# Side-chain swaps in a minibinder against a bacterial toxin

The target is a bacterial toxin: MKPVILSPRAKSDLSDIWDYTLAEWGIDQAEKYVRELWAAMQAQAGDSPTATDISDVRKGYRKVRSGSHVIFFKLTDHGIDVVRILHQQMDFERHL

The starting binder: MSDREYAKYGFILTLEAKAIVYGPSSAELQQKIYNELKKYRAIAKKKAEEGDEKAKRILKQINESLRALEKYGNVEFDDEFDDEQ

Here is the predicted structure of the unmutated complex.
Amino acid sequence: MKPVILSPRAKSDLSDIWDYTLAEWGIDQAEKYVRELWAAMQAQAGDSPTATDISDVRKGYRKVRSGSHVIFFKLTDHGIDVVRILHQQMDFERHL
Amino acid sequence: MSDREYAKYGFILTLEAKAIVYGPSSAELQQKIYNELKKYRAIAKKKAEEGDEKAKRILKQINESLRALEKYGNVEFDDEFDDEQ
């Protein structure tokens, strides 16, 4: 299984998502939601036809939606580098 | 690492462990994840002994990941941690 590598900004994004989800809906939902985000990231490290190529915004970037968030990443020889995990309502061009 | 951060990052690490146990992965990566899980286990165990229910939850999840790596992975370990918890 190819690795998922989180950038420092992506780690912070995931931490914020955990903290928010925990505060709003409790630990069971926080774990479920983060597990779903992680599964979406892991699928992109393998074989996945669902990612959208956004090279017109940032060279080599792709995006995939999971729940209320969009995961922005680059493919690498060994897996994926996750750059950001942003809420679907955010203007990602300003936040990438 | 703060006390609040061990639970979230410990949980994420259990997801990584599950992926590497049930898929192709190098022994080096397995050992790295195993060693990191043991670090979070130490924090969670101390807090669970102090009565922290969140710590008891994450300790159980971490122990499950460590057991899986010991049984199905290619990791070195000095002793089993499978004592009464």
């Amino acid at each position: 299984m190819k690795p998922v590598i989180l950038s420092p900004r992506a780690k912070s994004d995931l931490s914020d998502i955990w903290d928010y989800t925990l505060a709003e809906w409790g630990i069971d939902q926080a774990e479920k939601y983060v597990r779903e985000l992680w599964a979406a990231m892991q699928a992109q490290a393998g074989d996945s036809p669902t990612a959208t190529d956004i090279s017109d915004v940032r060279k080599g970037y792709r995006k995939v939606r999971s729940g209320s968030h969009v995961i922005f990443f680059k493919l690498t020889d060994h897996g994926i580098d996750v750059v950001r995990i942003l809420h679907q309502q955010m203007d990602f061009e300003r936040h990438l | 690492m703060s006390d609040r951060e061990y639970a979230k990052y410990g949980f994420i690490l259990t997801l990584e462990a599950k992926a590497i146990v049930y898929g192709p992965s190098s022994a080096e990566l397995q050992q790295k994840i195993y060693n990191e899980l043991k670090k979070y286990r130490a924090i969670a165990k101390k807090k669970a002994e102090e009565g922290d229910e969140k710590a008891k939850r994450i300790l159980k999840q971490i122990n499950e990941s460590l057991r899986a790596l010991e049984k199905y992975g290619n990791v070195e370990f000095d002793d089993e941690f499978d004592d009464e918890q």

None of these binders has been made or tested, so every structure and outcome here is a prediction.

1. Is the A19S variant a stronger or a weaker binder than the starting design? Stronger, by prediction. Binder Ala19, in helix 1, only grazes target Met1 and Gln42. Serine rests against target Pro3 and hydrogen-bonds to the backbone of Val4, so its small hydroxyl probably helps anchor the toxin's N-terminal segment. This variant becomes the incumbent, the best design so far and the base for further swaps.

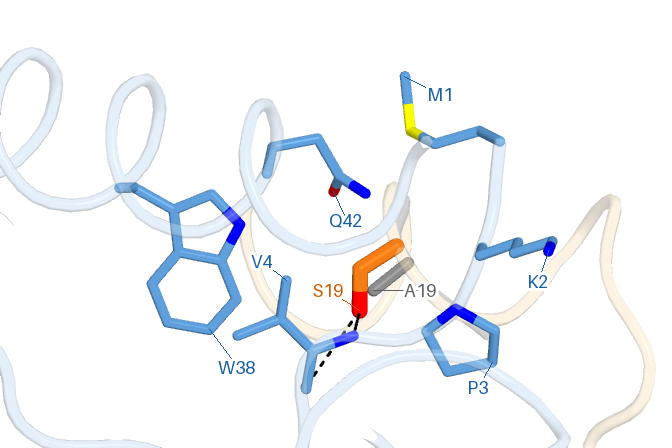
A19S near target Pro3 and Val4, with the old binder laid onto the new pose, the old side chain gray, the new one orange and target residues blue. The close-ups each come from a single predicted structure, whose polar contacts are dashed; the description keeps to bonds found in a majority of the models.

2. Does A7I/K18A strengthen, weaken or preserve binding? It strengthens predicted binding greatly, and both swaps are kept. In helix 1, binder Ala7 hardly reaches target Trp18 and Ile27, whereas isoleucine nestles against both. Binder position 18 skims target Met1 before and after. Covering more hydrophobic surface is the likelier source of the gain, though the swaps are not tested separately.

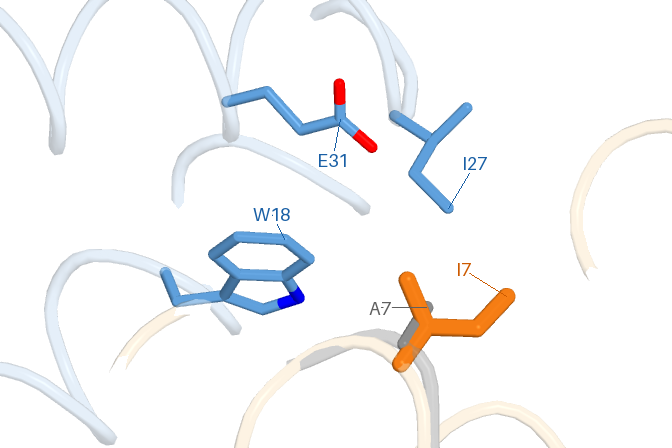
A7I beside target Trp18, Ile27 and Glu31.

3. How does L15I/Y22F affect the bound state? The modelled complex is greatly destabilised, so the incumbent stays. Binder residue 15 meets target Trp38 as either leucine or isoleucine, and loop residue 22 gains only a faint touch on target Met1. Elsewhere, binder Ile20 loses target Pro3. Isoleucine branches closer to the backbone and may sit less well in helix 1, but the contacts hardly explain so large a drop.

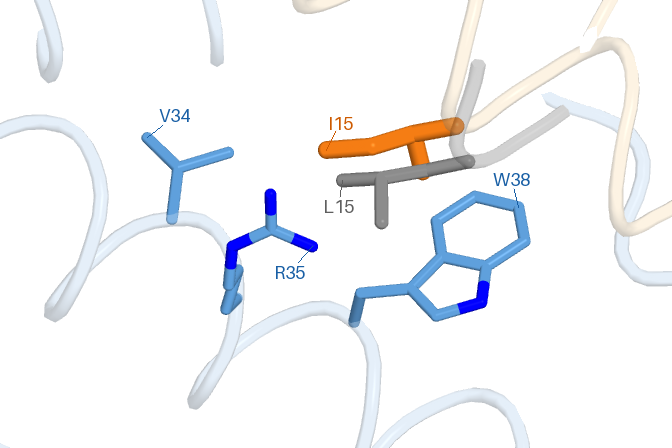
L15I beside target Val34, Arg35 and Trp38.

4. Would the Q61E variant be a stronger or a weaker candidate? Neither; it is predicted to be about equivalent and is not kept. Binder residue 61, in helix 3, only brushes target Arg35 in either form. The added negative charge produces no salt bridge.

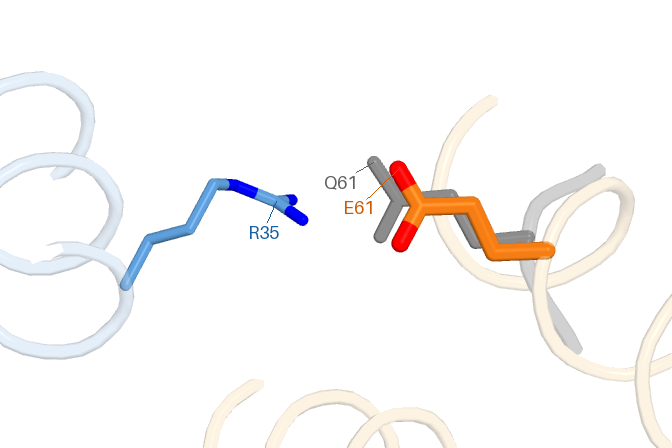
Q61E beside target Arg35.

5. Is it true that P24Y/K54F leaves binding unaffected? No, predicted binding drops sharply, and the incumbent stands. Tyr24 in the binder's loop settles on target Met1, replacing proline's faint contacts with Pro3 and His78. In helix 3, Phe54 keeps target Ile27, loses lysine's salt bridge to Asp28 and reaches Trp18. Binder Ile7 meanwhile loses both Trp18 and Ile27. The ring may displace a useful contact, a loss that new hydrogen bonds elsewhere do not repay, but either swap could be responsible.

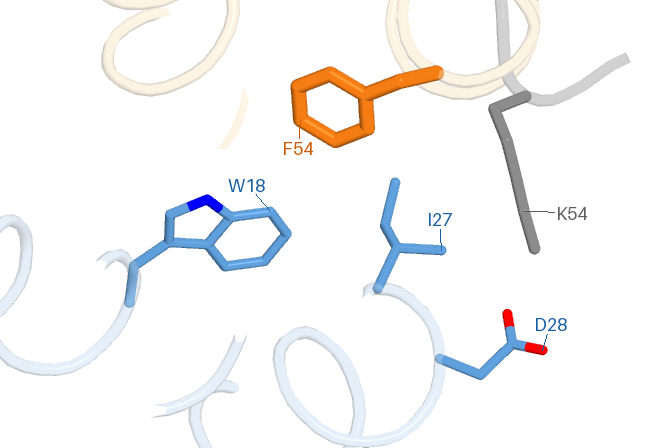
K54F beside target Trp18, Ile27 and Asp28.

6. Is E16V likely to make the binder stickier? No, it is predicted to be far less sticky and is dropped. Binder Glu16, in helix 1, forms a salt bridge with target Lys11 and leans on Trp38. Valine keeps only the Trp38 contact, suggesting that the charge pair matters. The binder also loses the Ser19 hydrogen bond, the Ile20 contact with target Pro3 and the Lys54 salt bridge.

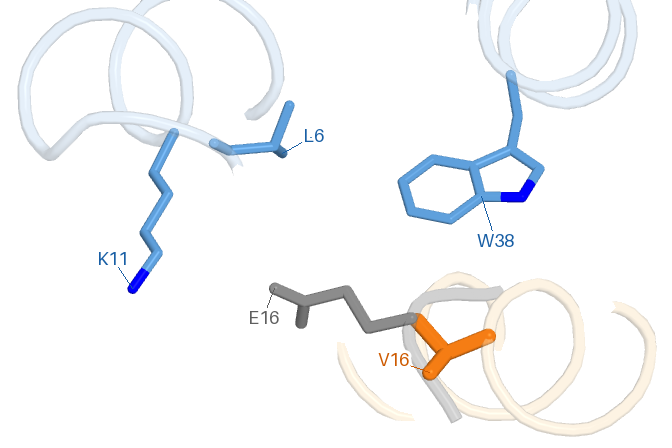
E16V beside target Leu6, Lys11 and Trp38.

7. Which better describes the R57H variant, stronger than the incumbent or weaker? Neither; computed binding is about the same, and Arg57 stays. In helix 3, this binder arginine pairs with target Asp28 and Glu31, while histidine offers just a hydrogen bond to Glu31. These salt bridges seem to add little, perhaps because water competes for the charges.

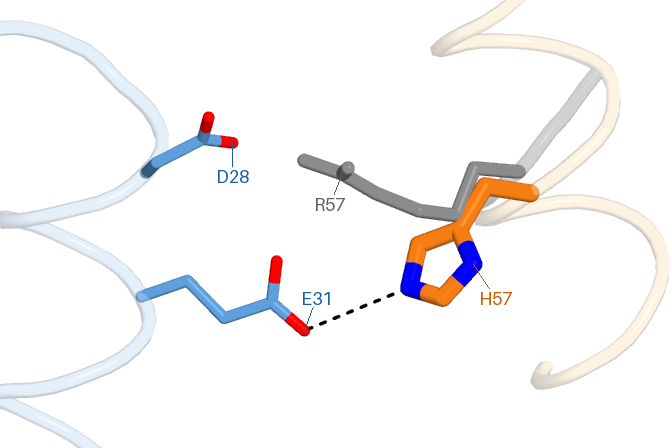
R57H beside target Asp28 and Glu31.

8. What is the best estimate of how F11L/G23S/S26N changes binding? It strengthens it, by this prediction, and all three swaps join the incumbent. In helix 1, binder Leu11 touches target Trp18, Glu31, Val34 and Arg35, just as phenylalanine does. In the binder's loop, Ser23 and Asn26 lightly touch target Pro3, with Asn26 also near Ile5. Binder Arg4 now reaches target Ile27, and binder Tyr9 and Gln61 hydrogen-bond to target Ser15 and Arg35 respectively, while binder Arg57 loses its bridge to Glu31. The interface may seat better overall, but no single swap can take the credit.

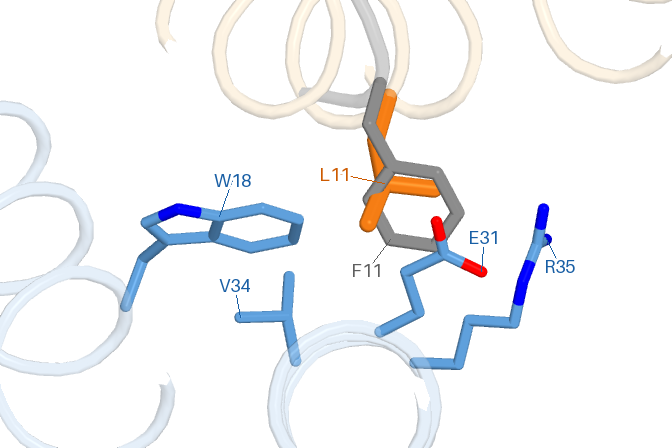
F11L among target Trp18, Glu31, Val34 and Arg35.

9. What is the impact of L11F/E16K on the bound state? It is strongly destabilised in the model, and neither swap is kept. Binder Phe11 has the same partners as leucine. Binder Lys16 still meets target Trp38 but cannot pair with the positive target Lys11. The binder shifts, gaining contacts through Leu15 and Ser19 while its Arg4 and Ile7 lose target Ile27 and Trp18 respectively. Given E16V, the charge reversal is a plausible cause.

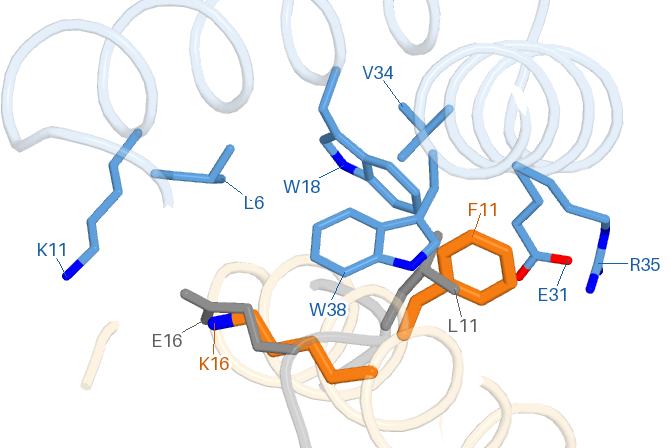
L11F/E16K with target residues including Lys11, Trp18, Val34 and Trp38.

10. Would I7P give a stronger or a weaker candidate? A far weaker one, the prediction says, so Ile7 stays. Proline retains target Trp18 but loses Ile27, and the binder moves, taking its Arg4 off target Ile27 and its Ser19 off Pro3. Proline lacks the backbone hydrogen that a helix uses for bonding, so it probably distorts helix 1.

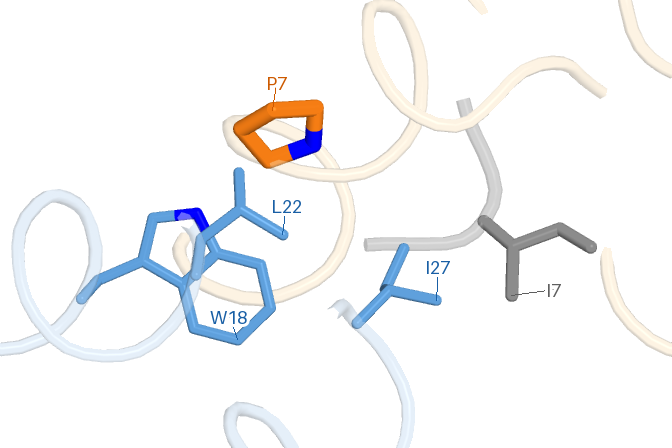
I7P near target Trp18, Leu22 and Ile27, with the old binder laid onto the new pose.

11. Would I7W/L11Y leave binding unaffected? No, binding is expected to drop, and the incumbent holds. Binder Trp7 keeps target Ile27 but gives up Trp18. Binder Tyr11 adds a hydrogen bond to the backbone of target Glu31 but loses Arg35, and the hydrogen bonds from binder Tyr9 and Gln61 disappear. Large rings may fit this patch less well than compact aliphatic side chains.

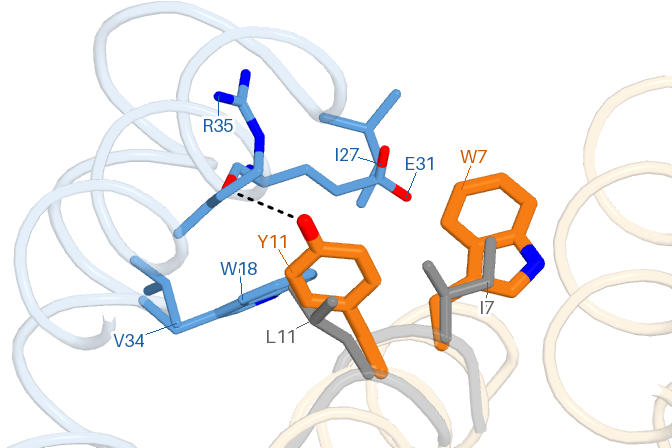
I7W/L11Y among target Trp18, Ile27, Glu31, Val34 and Arg35.

12. Is Y9R/E16I/N26S likely to make the binder stickier? No, it is modelled as much less sticky and is set aside. Binder Arg9 loses tyrosine's hydrogen bond to target Ser15, and binder Ser26 loses asparagine's light contacts. Binder Ile16 stays against target Trp38 without the bridge to Lys11. The swaps are confounded, but the result again fits a need for glutamate at position 16.

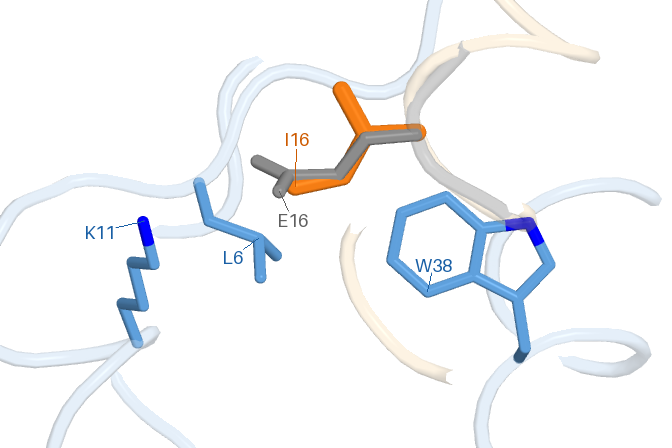
E16I beside target Leu6, Lys11 and Trp38.

13. Is the K8N variant a stronger or a weaker binder than the incumbent? Much weaker, by prediction, so Lys8 remains. This helix 1 lysine lies along target Ser15 and Trp18, hydrogen-bonds to Ser15 and forms a salt bridge with Asp19. Asparagine hydrogen-bonds to all of them but has no charge. Binder Tyr9 gains contacts, while binder Arg4 and Ile7 lose target Ile27 and Trp18 respectively. Extra hydrogen bonds apparently cannot replace lysine's reach and charge.

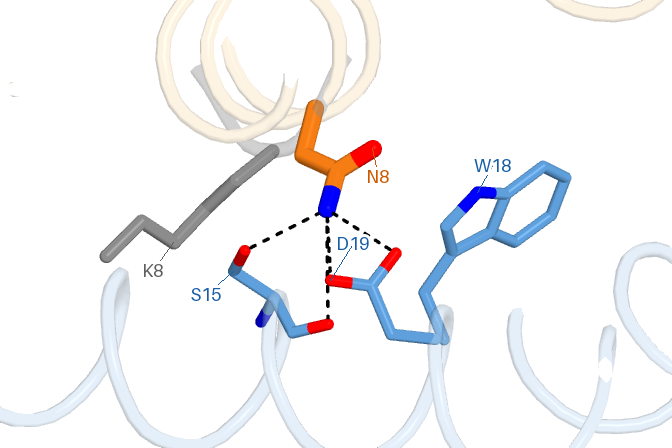
K8N near target Ser15, Trp18 and Asp19, with the old binder laid onto the new pose.

14. Does K54D strengthen, weaken or preserve binding? It roughly preserves it, by this computed estimate, and the incumbent is unchanged. Binder Asp54 still touches target Ile27, but sets a negative charge near target Asp28 where lysine forms a salt bridge. Binder Arg57 regains its bridge to target Glu31, which may compensate. The pairing with Asp28 appears dispensable.

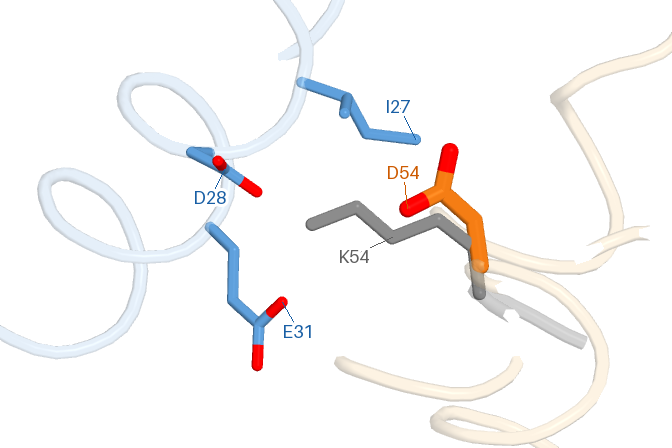
K54D beside target Ile27, Asp28 and Glu31.

15. How does the bound state respond to L15W/S19W? It is predicted to be severely destabilised, and both swaps are dropped. Binder Trp15 extends beyond target Trp38 to Leu14, Val34 and Arg35. Binder Trp19 reaches target Ile5 but gives up serine's contact with Pro3 and its bond to the Val4 backbone. Despite new salt bridges from helix 3, the added bulk may unseat helix 1, whose Tyr9 and Leu11 both lose contacts.

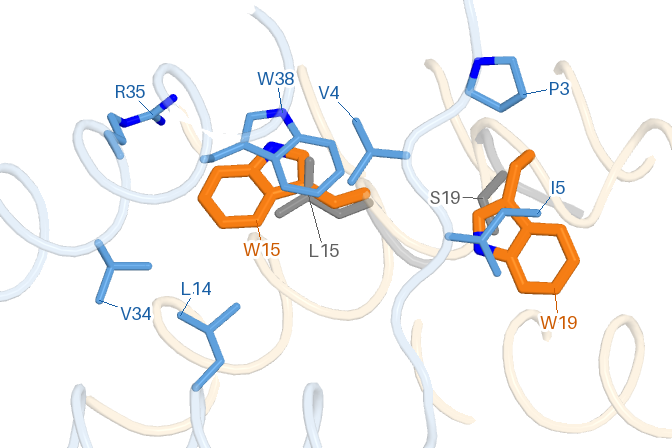
L15W/S19W near target Val4, Ile5, Leu14 and Trp38, with the old binder laid onto the new pose.

16. Would the K8L/E36L variant be a stronger or a weaker candidate? Far weaker in the model, so it is not adopted. Binder Leu8 keeps target Ser15 and Trp18 and adds Val34, but forfeits the Ser15 hydrogen bond and the Asp19 salt bridge. In helix 2, binder Leu36 loses glutamate's bridge to target Lys11. Either lost charge pair could account for the drop.

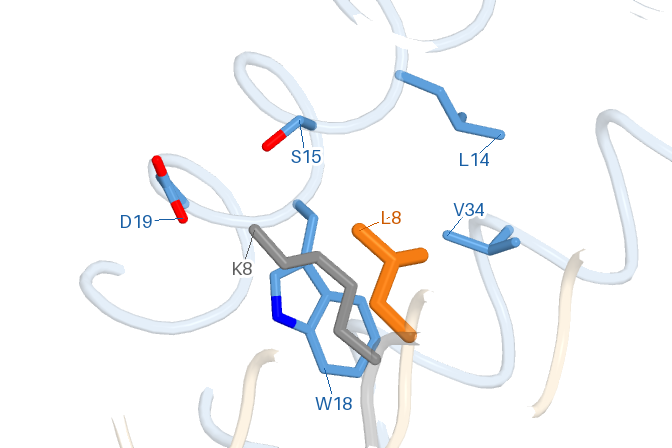
K8L beside target Ser15, Trp18, Asp19 and Val34.

17. Is it true that I7Q/L11Y/L29K leaves binding unaffected? No, predicted binding falls, and the incumbent stays. Binder Gln7 keeps target Ile27 but loses Trp18, and binder Tyr11 again loses target Arg35. In helix 2, Lys29 sits more firmly on target Ile5 than leucine does. The resemblance to I7W/L11Y suggests a poorer fit at position 7, position 11 or both.

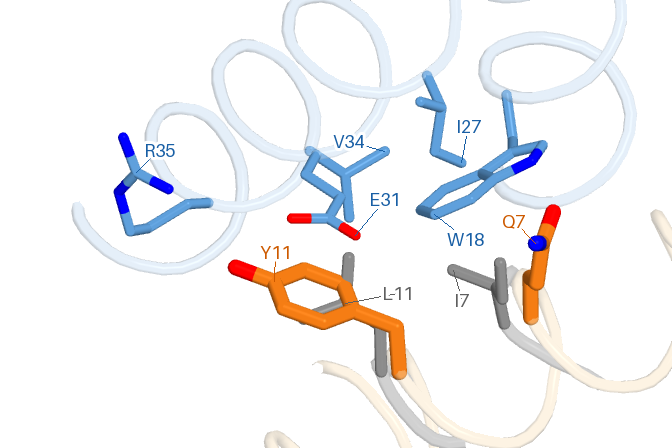
I7Q/L11Y among target Trp18, Ile27, Glu31, Val34 and Arg35.

18. Is R4K/A18M/S19Q likely to make the binder stickier? No, it is expected to be far less sticky and is discarded. Binder Lys4 keeps target Ile27 and adds Leu22, while binder Met18 finds no lasting partner. Binder Gln19 retains the bond to the target's Val4 backbone but trades Pro3 for contact with Val4 and Trp38. Glutamine may be too long here, though the contacts do not explain the size of the loss.

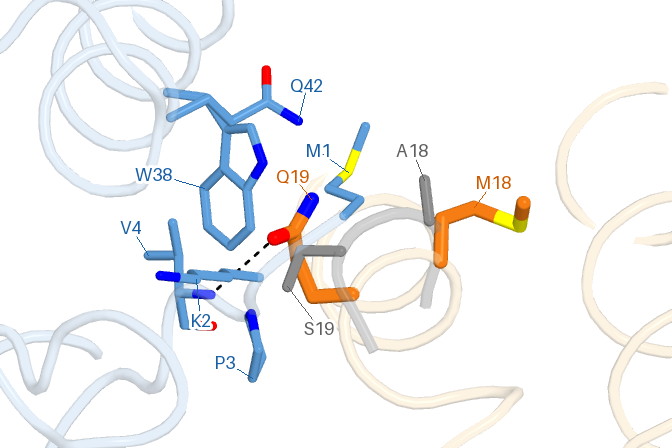
A18M/S19Q near target Met1, Pro3, Val4 and Trp38.

19. Which better describes the L13F variant, stronger than the incumbent or weaker? Neither; it is predicted to bind about equally and is not kept. In helix 1, binder Leu13 only grazes target Lys11, while phenylalanine lies against it. The closer contact brings no evident benefit.

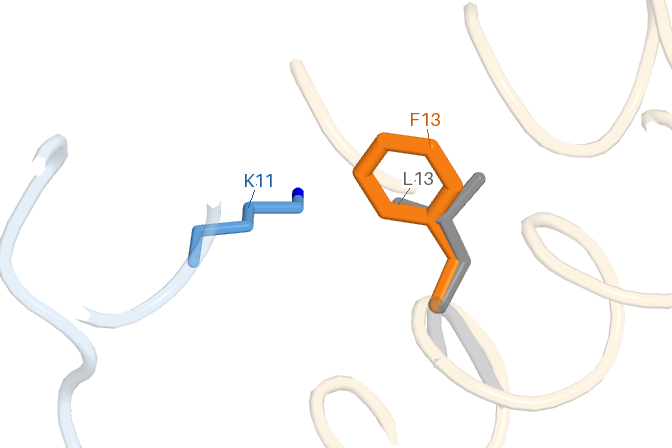
L13F beside target Lys11.

The best design overall is variant 8, which carries A7I/F11L/K18A/A19S/G23S/S26N and is predicted to bind far better than the start, with a confidently modelled interface.

Its sequence: MSDREYIKYGLILTLEAASIVYSPSNAELQQKIYNELKKYRAIAKKKAEEGDEKAKRILKQINESLRALEKYGNVEFDDEFDDEQ

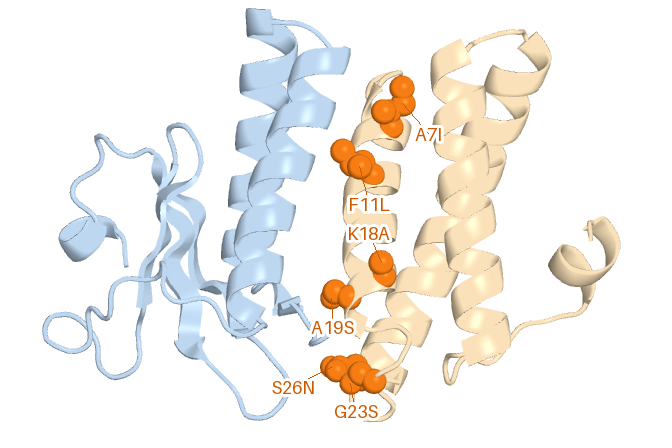
The final complex, with the target pale blue, the binder pale orange and side chains that differ from the start as orange spheres.

The predictions favor an interface carried by binder helix 1, with medium-sized aliphatic side chains along its centre. Ile7 lies on target Trp18 and Ile27, Leu11 among target Trp18, Glu31, Val34 and Arg35, and Leu15 on target Trp38. Binder Ile12, never varied, covers target Leu14. The preferences at positions 7, 11 and 15 rest mostly on combined swaps.

Around this centre, single swaps support lysine at binder position 8 for target Asp19 and Ser15, glutamate at 16 for target Lys11, and a small hydrogen-bonding serine at 19 for the target's Val4 backbone. Binder Glu36 also pairs with target Lys11 and may be worth keeping. In helix 3, positions 54, 57 and 61 each tolerate a change of charge, so salt bridges do not all count equally.

The predictions argue against removing the charge at binder position 8 or 16, putting proline at 7, and crowding helix 1 with large rings at 7, 11, 15 or 19. Added contacts do not reliably raise predicted binding, especially when they come at the cost of the binder's hold on target Trp18 or Pro3.